Researcher: The target is a HEPN domain-containing protein from Nostocales: MEDYQAAFMERHTDTETLNPIRKIGAMHFGGVTIECLLKAIICNTLPGVTSQNLRTHSYAELLKQHNKLKSKIDNFSEVRKWLDQVENPMGQHFIDMRYSGIEPDELNYKRWLHAYQSIKSWLLRQATQL

The starting binder is an antibody Fv: VH: QVQLQQSGPELVRPGVSVKISCKGSGYTLTNQYMHWVKQSHAESLEWIGVIDLDDGETNYNQKFKDKATMTVDISSSTAYLELARLTSEDSAIYYCARAQKLFNLMQYWGQGTLVTVSS VL: DIVMTQTPKFLLVSAGDKVTITCKASQSIQFFVTWYQQKPGQSPKLLIYYTSIRYAGVPDRFTGSGYGTDFTFTISTVQAEDLAVYFCQQLYEKPWTFGGGTKVEIK

In silico complex, binder last:
Amino acid sequence: MEDYQAAFMERHTDTETLNPIRKIGAMHFGGVTIECLLKAIICNTLPGVTSQNLRTHSYAELLKQHNKLKSKIDNFSEVRKWLDQVENPMGQHFIDMRYSGIEPDELNYKRWLHAYQSIKSWLLRQATQL
Amino acid sequence: QVQLQQSGPELVRPGVSVKISCKGSGYTLTNQYMHWVKQSHAESLEWIGVIDLDDGETNYNQKFKDKATMTVDISSSTAYLELARLTSEDSAIYYCARAQKLFNLMQYWGQGTLVTVSS
Amino acid sequence: DIVMTQTPKFLLVSAGDKVTITCKASQSIQFFVTWYQQKPGQSPKLLIYYTSIRYAGVPDRFTGSGYGTDFTFTISTVQAEDLAVYFCQQLYEKPWTFGGGTKVEIK
């Protein structure tokens, strides 16, 4: 439980250190940051969910564990777009960005950064309301 | 809707101890922290420490480690702050503040307990 | 301990004015800044967390911004009921230190 919150804080630090200079790394770690935040929300708001149940990098698989949060995301198309773009930067999963040498252009990076910051803020707000 | 009710003002002599209570309205205190904060004057807030309301585990600001003892009675949803060997420097308003463990936001504050140490 | 240096200490303003309060951290705290309002005779009230996220029920005139060491809290058009002391607090590293407060008075 505390591990995912601590992991979120550390991966957020990594992302902000890399942004905007190391764009591939920022997209990779930004995706990991949101993964950790989702896991932290799930473990803190649902009794009986353990880290062993959450061994995935798929946001869709994580959201299957939390019907209320999934429903909120599914009902707001803009939030779903932010989440999808953070999970799949430049058309590939964020975990696979660690193998990428293809730099995003400035416009694509700015779009990703907006989605990352927006979903992060939205999830942090939901965490106080779940 | 959520309320934290603290015990009333204390007027005490130097050298004694006081024990301040903080009771949450409502039911379960799962996944919650209780923080304690000292306000010596209008522009001086100091974090005393935090207690885990599930298991009673504490973490103190080093400044207060020899002064303050935090405990919780889970069955009554009541947190306590005991202040030992009071001096005039301990005269202040003491607040409890409840936070969800997730992101540690002090969302709900008690009304404060005035402690006055008179010679 | 992380020192939060809050300025100004005092503001006397007219209703409708813009209020700007800053907090400077002695080391980077990323975005882990919280802002509180304490009206006379009341407990602190959470207004803004994580630099810029308004807590439920907080009016839009209250905003926050910043990253790293420099943070700003703004009241866009101050109202008479905003008379209070405002505090920042960092939640990055224990102990969770507060700024020294800013007293806002309305003419």
């Amino acid at each position: 439980m505390e591990d995912y919150q601590a992991a979120f804080m550390e991966r957020h630090t990594d992302t902000e250190t890399l942004n905007p200079i190391r764009k591939i790394g920022a997209m990779h770690f930004g995706g990991v940051t949101i993964e950790c935040l989702l896991k932290a929300i799930i473990c803190n708001t649902l009794p009986g969910v353990t880290s062993q149940n959450l061994r995935t990098h798929s946001y869709a698989e994580l959201l299957k564990q939390h019907n209320k949060l999934k429903s909120k995301i599914d009902n707001f198309s803009e939030v779903r777009k932010w989440l999808d773009q953070v999970e799949n930067p430049m058309g590939q999963h964020f975990i696979d960005m660690r193998y990428s040498g293809i730099e995003p252009d400035e416009l694509n990076y700015k779009r990703w950064l907006h989605a990352y910051q927006s979903i992060k803020s939205w999830l942090l707000r939901q965490a106080t309301q779940l | 809707q959520v309320q934290l009710q603290q015990s009333g003002p204390e007027l005490v002599r130097p050298g004694v101890s006081v024990k301040i209570s903080c009771k949450g309205s409502g039911y379960t205190l799962t996944n919650q922290y209780m923080h304690w904060v000292k306000q010596s004057h209008a522009e001086s807030l100091e974090w005393i420490g935090v207690i885990d309301l599930d298991d009673g585990e504490t973490n103190y600001n080093q400044k207060f480690k020899d002064k303050a003892t935090m405990t919780v009675d889970i069955s009554s949803s009541t947190a306590y702050l005991e202040l030992a060997r009071l001096t005039s420097e301990d005269s202040a308003i003491y607040y409890c503040a409840r936070a969800q463990k997730l992101f540690n936001l002090m969302q709900y504050w008690g009304q404060g307990t005035l402690v006055t140490v008179s010679s | 301990d992380i020192v939060m240096t809050q300025t100004p200490k005092f503001l006397l303003v007219s209703a409708g004015d813009k209020v700007t309060i800053t907090c400077k951290a002695s080391q980077s705290i990323q975005f882990f800044v919280t802002w509180y309002q304490q009206k006379p005779g009341q407990s602190p009230k959470l207004l803004i967390y994580y630099t810029s996220i308004r807590y439920a029920g907080v009016p839009d005139r209250f905003t926050g911004s910043g990253y790293g060491t420099d943070f700003t809290f703004t009241i866009s058009t101050v109202q008479a009921e905003d008379l209070a002391v405002y505090f920042c607090q960092q939640l990055y590293e224990k102990p969770w230190t507060f700024g020294g407060g800013t007293k806002v008075e309305i003419k």

How does it sit?

Modeller: It lies across a helical surface. With each chain numbered sequentially, heavy L102 and F103 in CDR-H3 meet a largely hydrophobic patch that includes target F8, I41 and L124. The light chain's CDR-L1 covers target M9, H12 and T13, while CDR-L2 and nearby framework follow the helix from target S121 to T128. All structures and binding effects here are computed, not measured in a laboratory.

Researcher: Heavy L102 rests on target A40, I41 and N44. Heavy F103 contacts target Q5, F8, L37, L124 and A127. How would affinity compare with heavy L102R and F103I?

Modeller: It is predicted to be lower, and the mutant has no reliable placement. Arginine may suit that nonpolar surface poorly, though either change could be responsible.

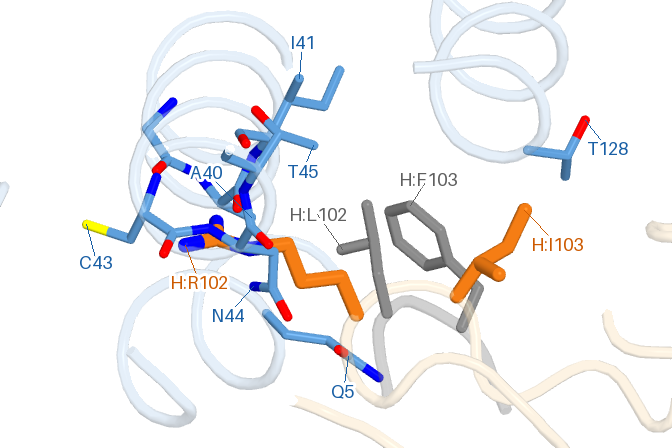
Heavy L102R and F103I, laid onto the earlier pose near target Q5, I41 and N44, with old side chains gray, new ones orange and target residues blue. Throughout, dashed lines are the polar contacts of just the one model drawn; a bond that most other predictions lack is treated as absent in the text.

Researcher: Is heavy F103Q in that same patch, with light Y92V at a CDR-L3 position lacking steady contact, enhancing, neutral or detrimental?

Modeller: Detrimental in the prediction, with an uncertain pose. A polar amide probably fits the hydrophobic patch badly, but the light change may contribute.

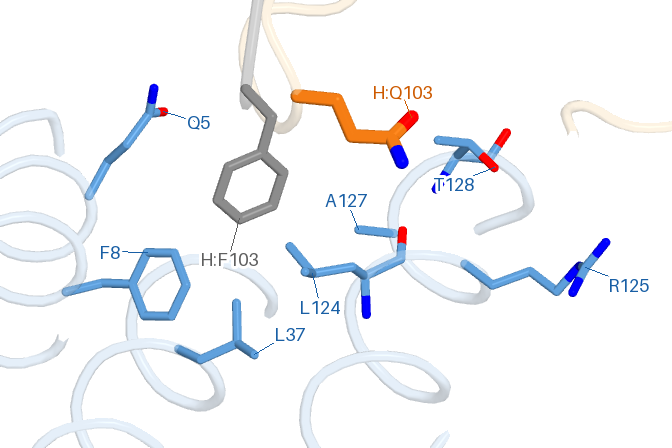
Heavy F103Q, overlaid on the earlier pose near target F8, L37 and L124.

Researcher: Light F31 lies against target H12. Does light F31H tend to improve or spoil binding?

Modeller: It is expected to spoil it, and the pose is unresolved. Histidine keeps a ring but is smaller and more polar, suggesting that hydrophobic coverage matters here.

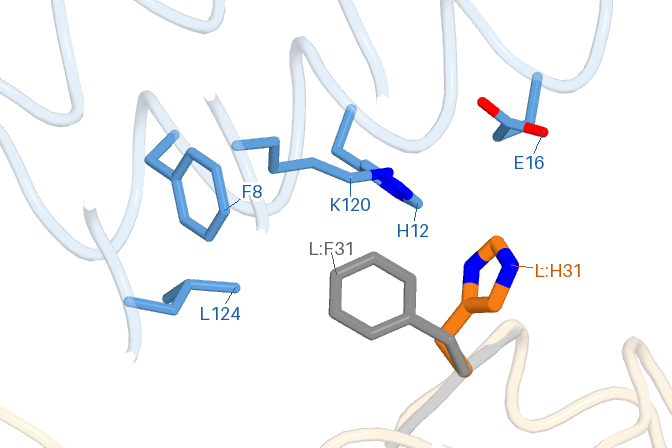
Light F31H, overlaid on the earlier pose near target F8 and H12.

Researcher: Light I53 touches target S121, L124 and R125. Imagine only light I53L differs. How does affinity compare?

Modeller: Predicted affinity is roughly unchanged, so the starting design stays. Leucine has similar size and chemistry, which may explain that, although its contacts cannot be assigned confidently.

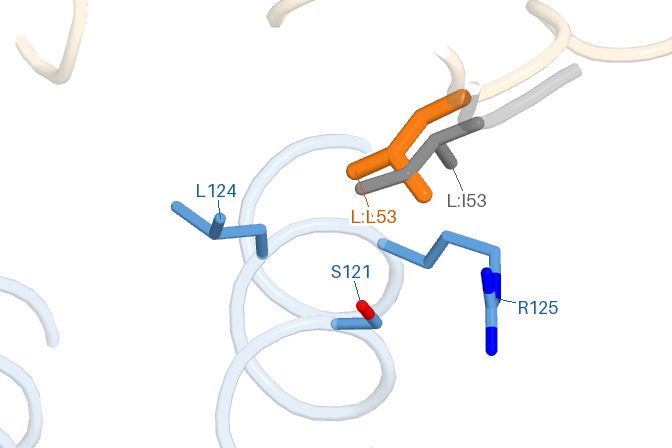
Light I53L beside target S121, L124 and R125.

Researcher: How would you classify heavy L102Q, by target A40, I41 and N44, with light R54I, where arginine's backbone hydrogen-bonds to target R125?

Modeller: As detrimental to computed affinity, with no dependable pose. Glutamine may forfeit leucine's hydrophobic packing, but the two effects cannot be separated.

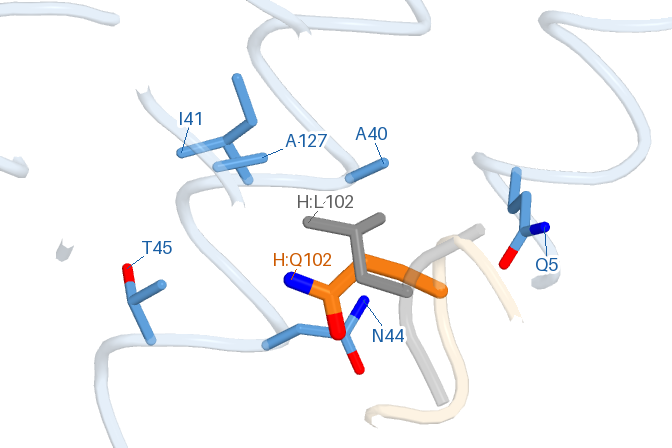
Heavy L102Q near target A40, I41 and N44.

Researcher: Light Y49, in the framework, leans on target T128. Does light Y49F help or hurt?

Modeller: It is predicted to help, and this mutant becomes the current lead. The ring now meets target L124 as well as T128, and heavy Q107 gains a hydrogen bond to the T128 backbone. Removing the hydroxyl probably lets the ring settle closer to the helix.

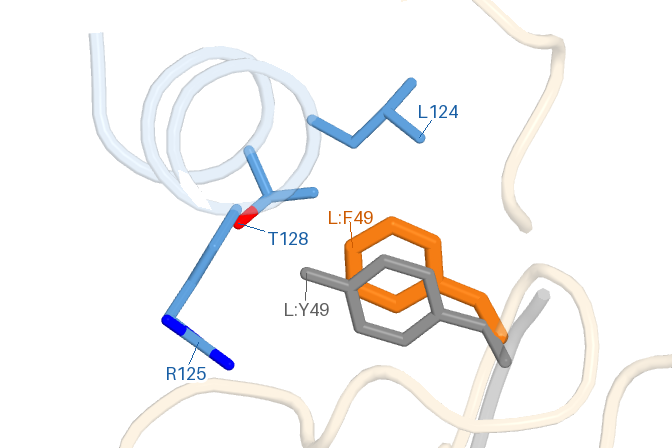
Light Y49F beside target L124, R125 and T128.

Researcher: Suppose the current lead takes heavy L102G, at the leucine covering target A40, I41 and N44. What happens to affinity?

Modeller: The modelled affinity is far lower, and the placement is uncertain. Glycine removes the side chain and may loosen the loop. As a lone change, it shows how much the prediction depends on this leucine.

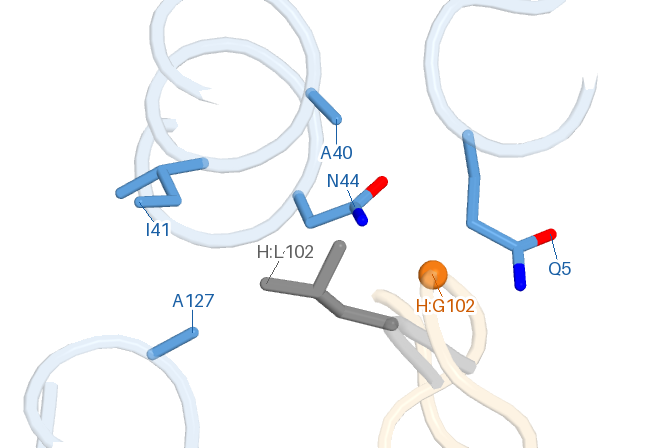
Heavy L102G near target A40, I41 and N44.

Researcher: Heavy N31 in CDR-H1 hydrogen-bonds to the backbone of target N44, and light Y50 covers target L124. What is the verdict on heavy N31S with light Y50R?

Modeller: Strongly detrimental in the model, without a trustworthy pose. Serine may be too short for that bond, and arginine puts charge beside a leucine. Either could account for it.

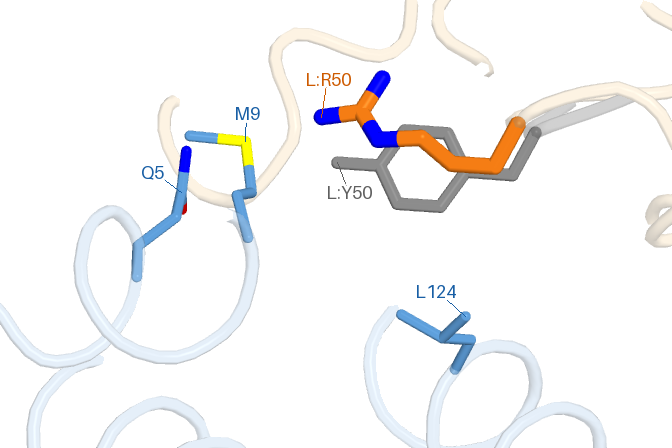
Light Y50R near target Q5, M9 and L124.

Researcher: Heavy Q100 only grazes target A127, T128 and L130, while light I53 sits on target S121, L124 and R125. Do heavy Q100K and light I53V improve or spoil things?

Modeller: They improve predicted binding, and both enter the current lead. Heavy K100 hydrogen-bonds to the backbone of target T128 and L130, light V53 keeps the same partners, and light A56 reaches target Q129. Lysine plausibly suits the exposed carbonyls where the helix ends, though valine may share the credit.

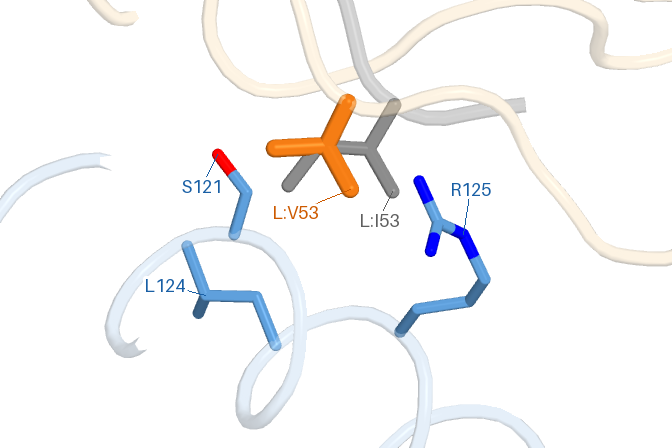
Light I53V beside target S121, L124 and R125.

Researcher: Heavy F103 now touches target M9 too, and heavy L105 just brushes target T128. How would a version with heavy F103W and L105W compare?

Modeller: Its affinity is expected to be far lower, and no clear pose emerges. Two tryptophans so close together may crowd the interface or distort CDR-H3.

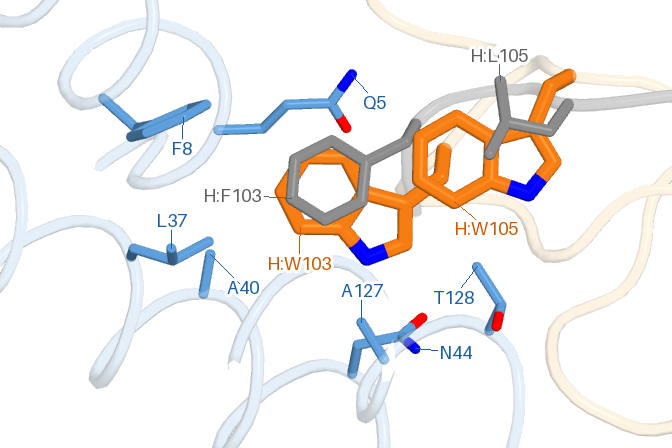
Heavy F103W and L105W near target F8, L37, A127 and T128.

Researcher: Light F32 rests on target M9, and light R54 now makes only marginal contact with target R125. How do light F32L and R54Q rate?

Modeller: Enhancing, by prediction, so both are carried forward. Light L32 keeps target M9, and the backbone of light Q54 hydrogen-bonds to target R125. Light F31 gains packing on target M9, and heavy Q107 on T128, while light V53 loses R125 and light A56 loses Q129. Leucine may make room for its neighbour, and glutamine may ease repulsion between the arginines, but neither is isolated.

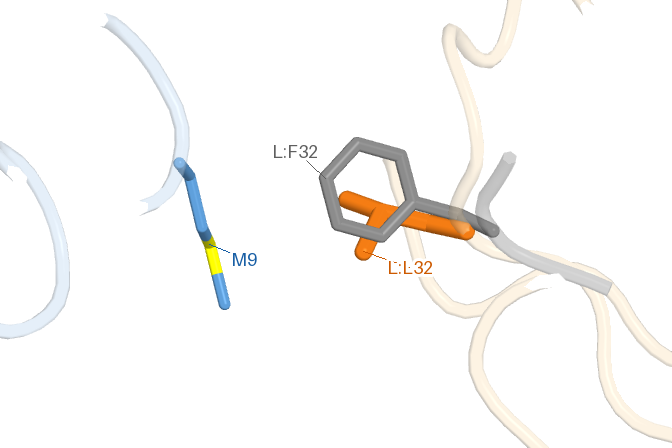
Light F32L beside target M9.

Researcher: Heavy K100 bonds to the backbone of target T128 and L130, and light F49 covers target L124 and T128. Do heavy K100R and light F49Y tend to help or harm?

Modeller: They greatly harm computed binding. Heavy R100 keeps the L130 bond but loses its hold on T128. Light Y49 adds hydrogen bonds to the backbone of target L124 and R125, yet the packing of heavy Q107 on T128 and light F31 on M9 disappears. Arginine may fit the helix end less well, and the hydroxyl is also suspect, given its earlier removal. New hydrogen bonds need not mean a better interface.

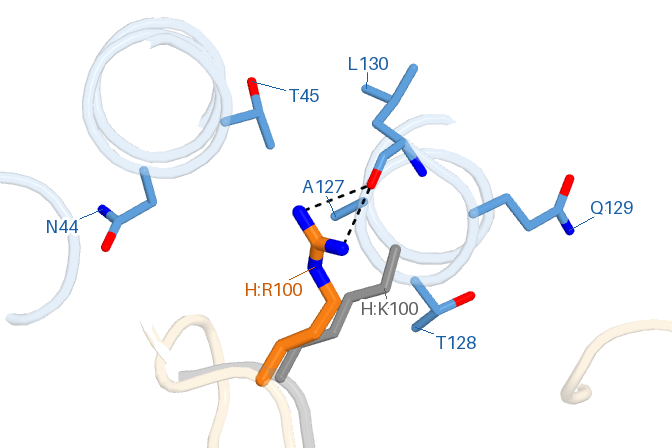
Heavy K100R near target T128, Q129 and L130.

Researcher: Heavy L102 now contacts target A40, I41, N44 and A127, and light F31 spans target F8, M9 and H12. Where would heavy L102R with light F31V leave affinity?

Modeller: Far below the current lead in the prediction, with the pose in doubt. Adding charge at one hydrophobic site and shrinking the side chain at another probably weakens both, in unknown proportions.

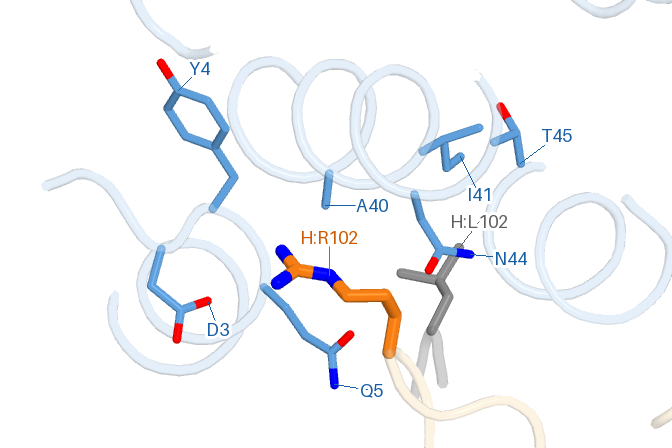
Heavy L102R near target Q5, A40, I41 and N44.

Researcher: Take light F31S, over target F8, M9 and H12, with light F49I, over target L124 and T128. Enhancing, neutral or detrimental?

Modeller: Detrimental, as modelled. Light S31 only skims target H12, and light I49 scarcely reaches L124 and T128, although light V53 regains R125. These smaller side chains seem unable to bridge the gaps the rings filled.

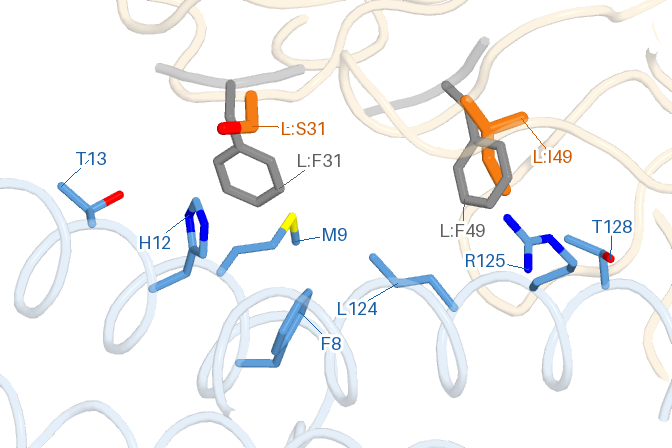
Light F31S and F49I near target M9, H12, L124 and T128.

Researcher: Heavy F103 contacts target Q5, F8, L37, L124 and A127, whereas light S52 has no steady partner. Do heavy F103L and light S52D improve or spoil binding?

Modeller: They are predicted to improve it, and both join the current lead. Heavy L103 keeps the backbone hydrogen bond to target Q5 and packs against only L124 and A127. Light D52 still has no steady partner, so the contacts do not explain the gain. Longer-range attraction to target R125 is one possibility.

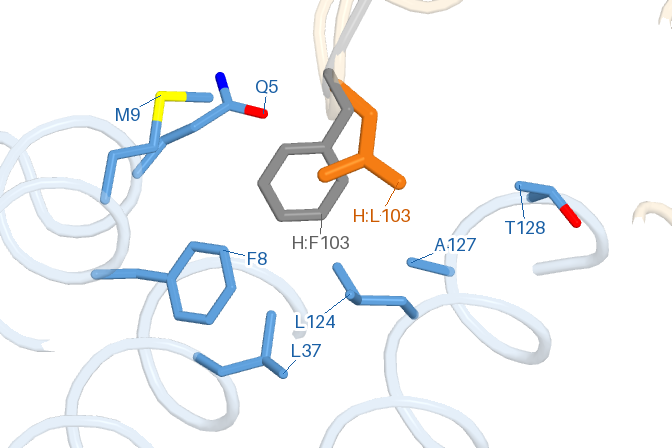
Heavy F103L near target Q5, F8, L124 and A127.

Researcher: Heavy L103 sits on target L124 and A127, and light Y50 on target M9 and L124. How would heavy L103F with light Y50F compare?

Modeller: Expected affinity is comparable, and the current lead stays. Heavy F103 adds packing on target Q5, F8, M9 and L37, light F50 trades M9 for F8, and heavy L102 loses A127. Both pairings may simply fit, or the changes may offset each other.

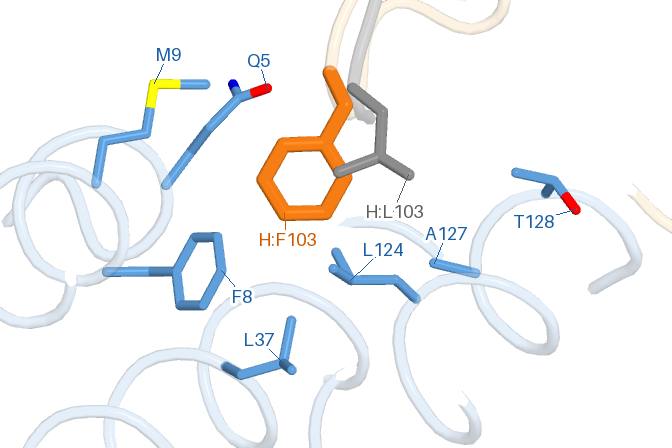
Heavy L103F near target F8, M9, L37 and L124.

Researcher: Which design is best overall?

Modeller: The one with heavy Q100K and F103L, plus light F32L, Y49F, S52D, I53V and R54Q. It is predicted to bind far better than the start, with a confidently modelled interface.

Its sequence is: VH: QVQLQQSGPELVRPGVSVKISCKGSGYTLTNQYMHWVKQSHAESLEWIGVIDLDDGETNYNQKFKDKATMTVDISSSTAYLELARLTSEDSAIYYCARAKKLLNLMQYWGQGTLVTVSS VL: DIVMTQTPKFLLVSAGDKVTITCKASQSIQFLVTWYQQKPGQSPKLLIFYTDVQYAGVPDRFTGSGYGTDFTFTISTVQAEDLAVYFCQQLYEKPWTFGGGTKVEIK

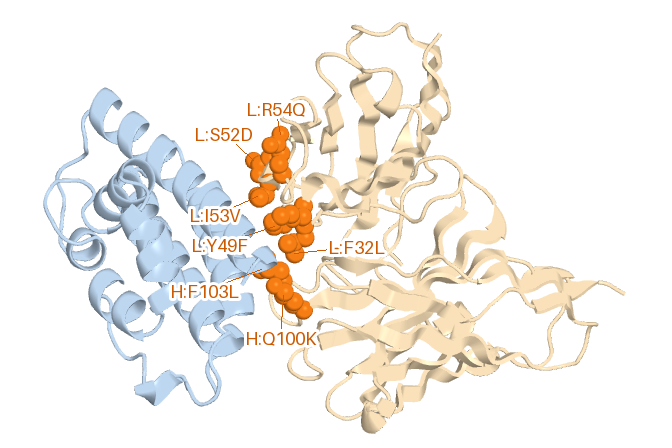
The final complex, with the target pale blue, the binder pale orange and changed side chains as orange spheres.

Researcher: What does this target want from a binder?

Modeller: The predictions favor well-fitted hydrophobic side chains: leucine at heavy 102 against target A40 and I41, leucine or phenylalanine at heavy 103 against L124 and A127, and phenylalanine at light 31 over F8, M9 and H12. They also favor phenylalanine at light 49 and an aromatic ring at light 50, both on target L124.

Polar contacts surround these, with heavy N31 bonding to target N44, light Q30 to T13, and heavy K100 and Q107 to the backbone at the helix end. The lysine, like light L32, D52, V53 and Q54, is supported only in combination.

The predictions argue against glycine or polar residues at heavy 102, smaller or more polar residues at light 31, and tyrosine at light 49. From paired changes, they also caution against tryptophans at heavy 103 and 105, glutamine or isoleucine at heavy 103, isoleucine at light 49, and arginine at heavy 100 or light 50.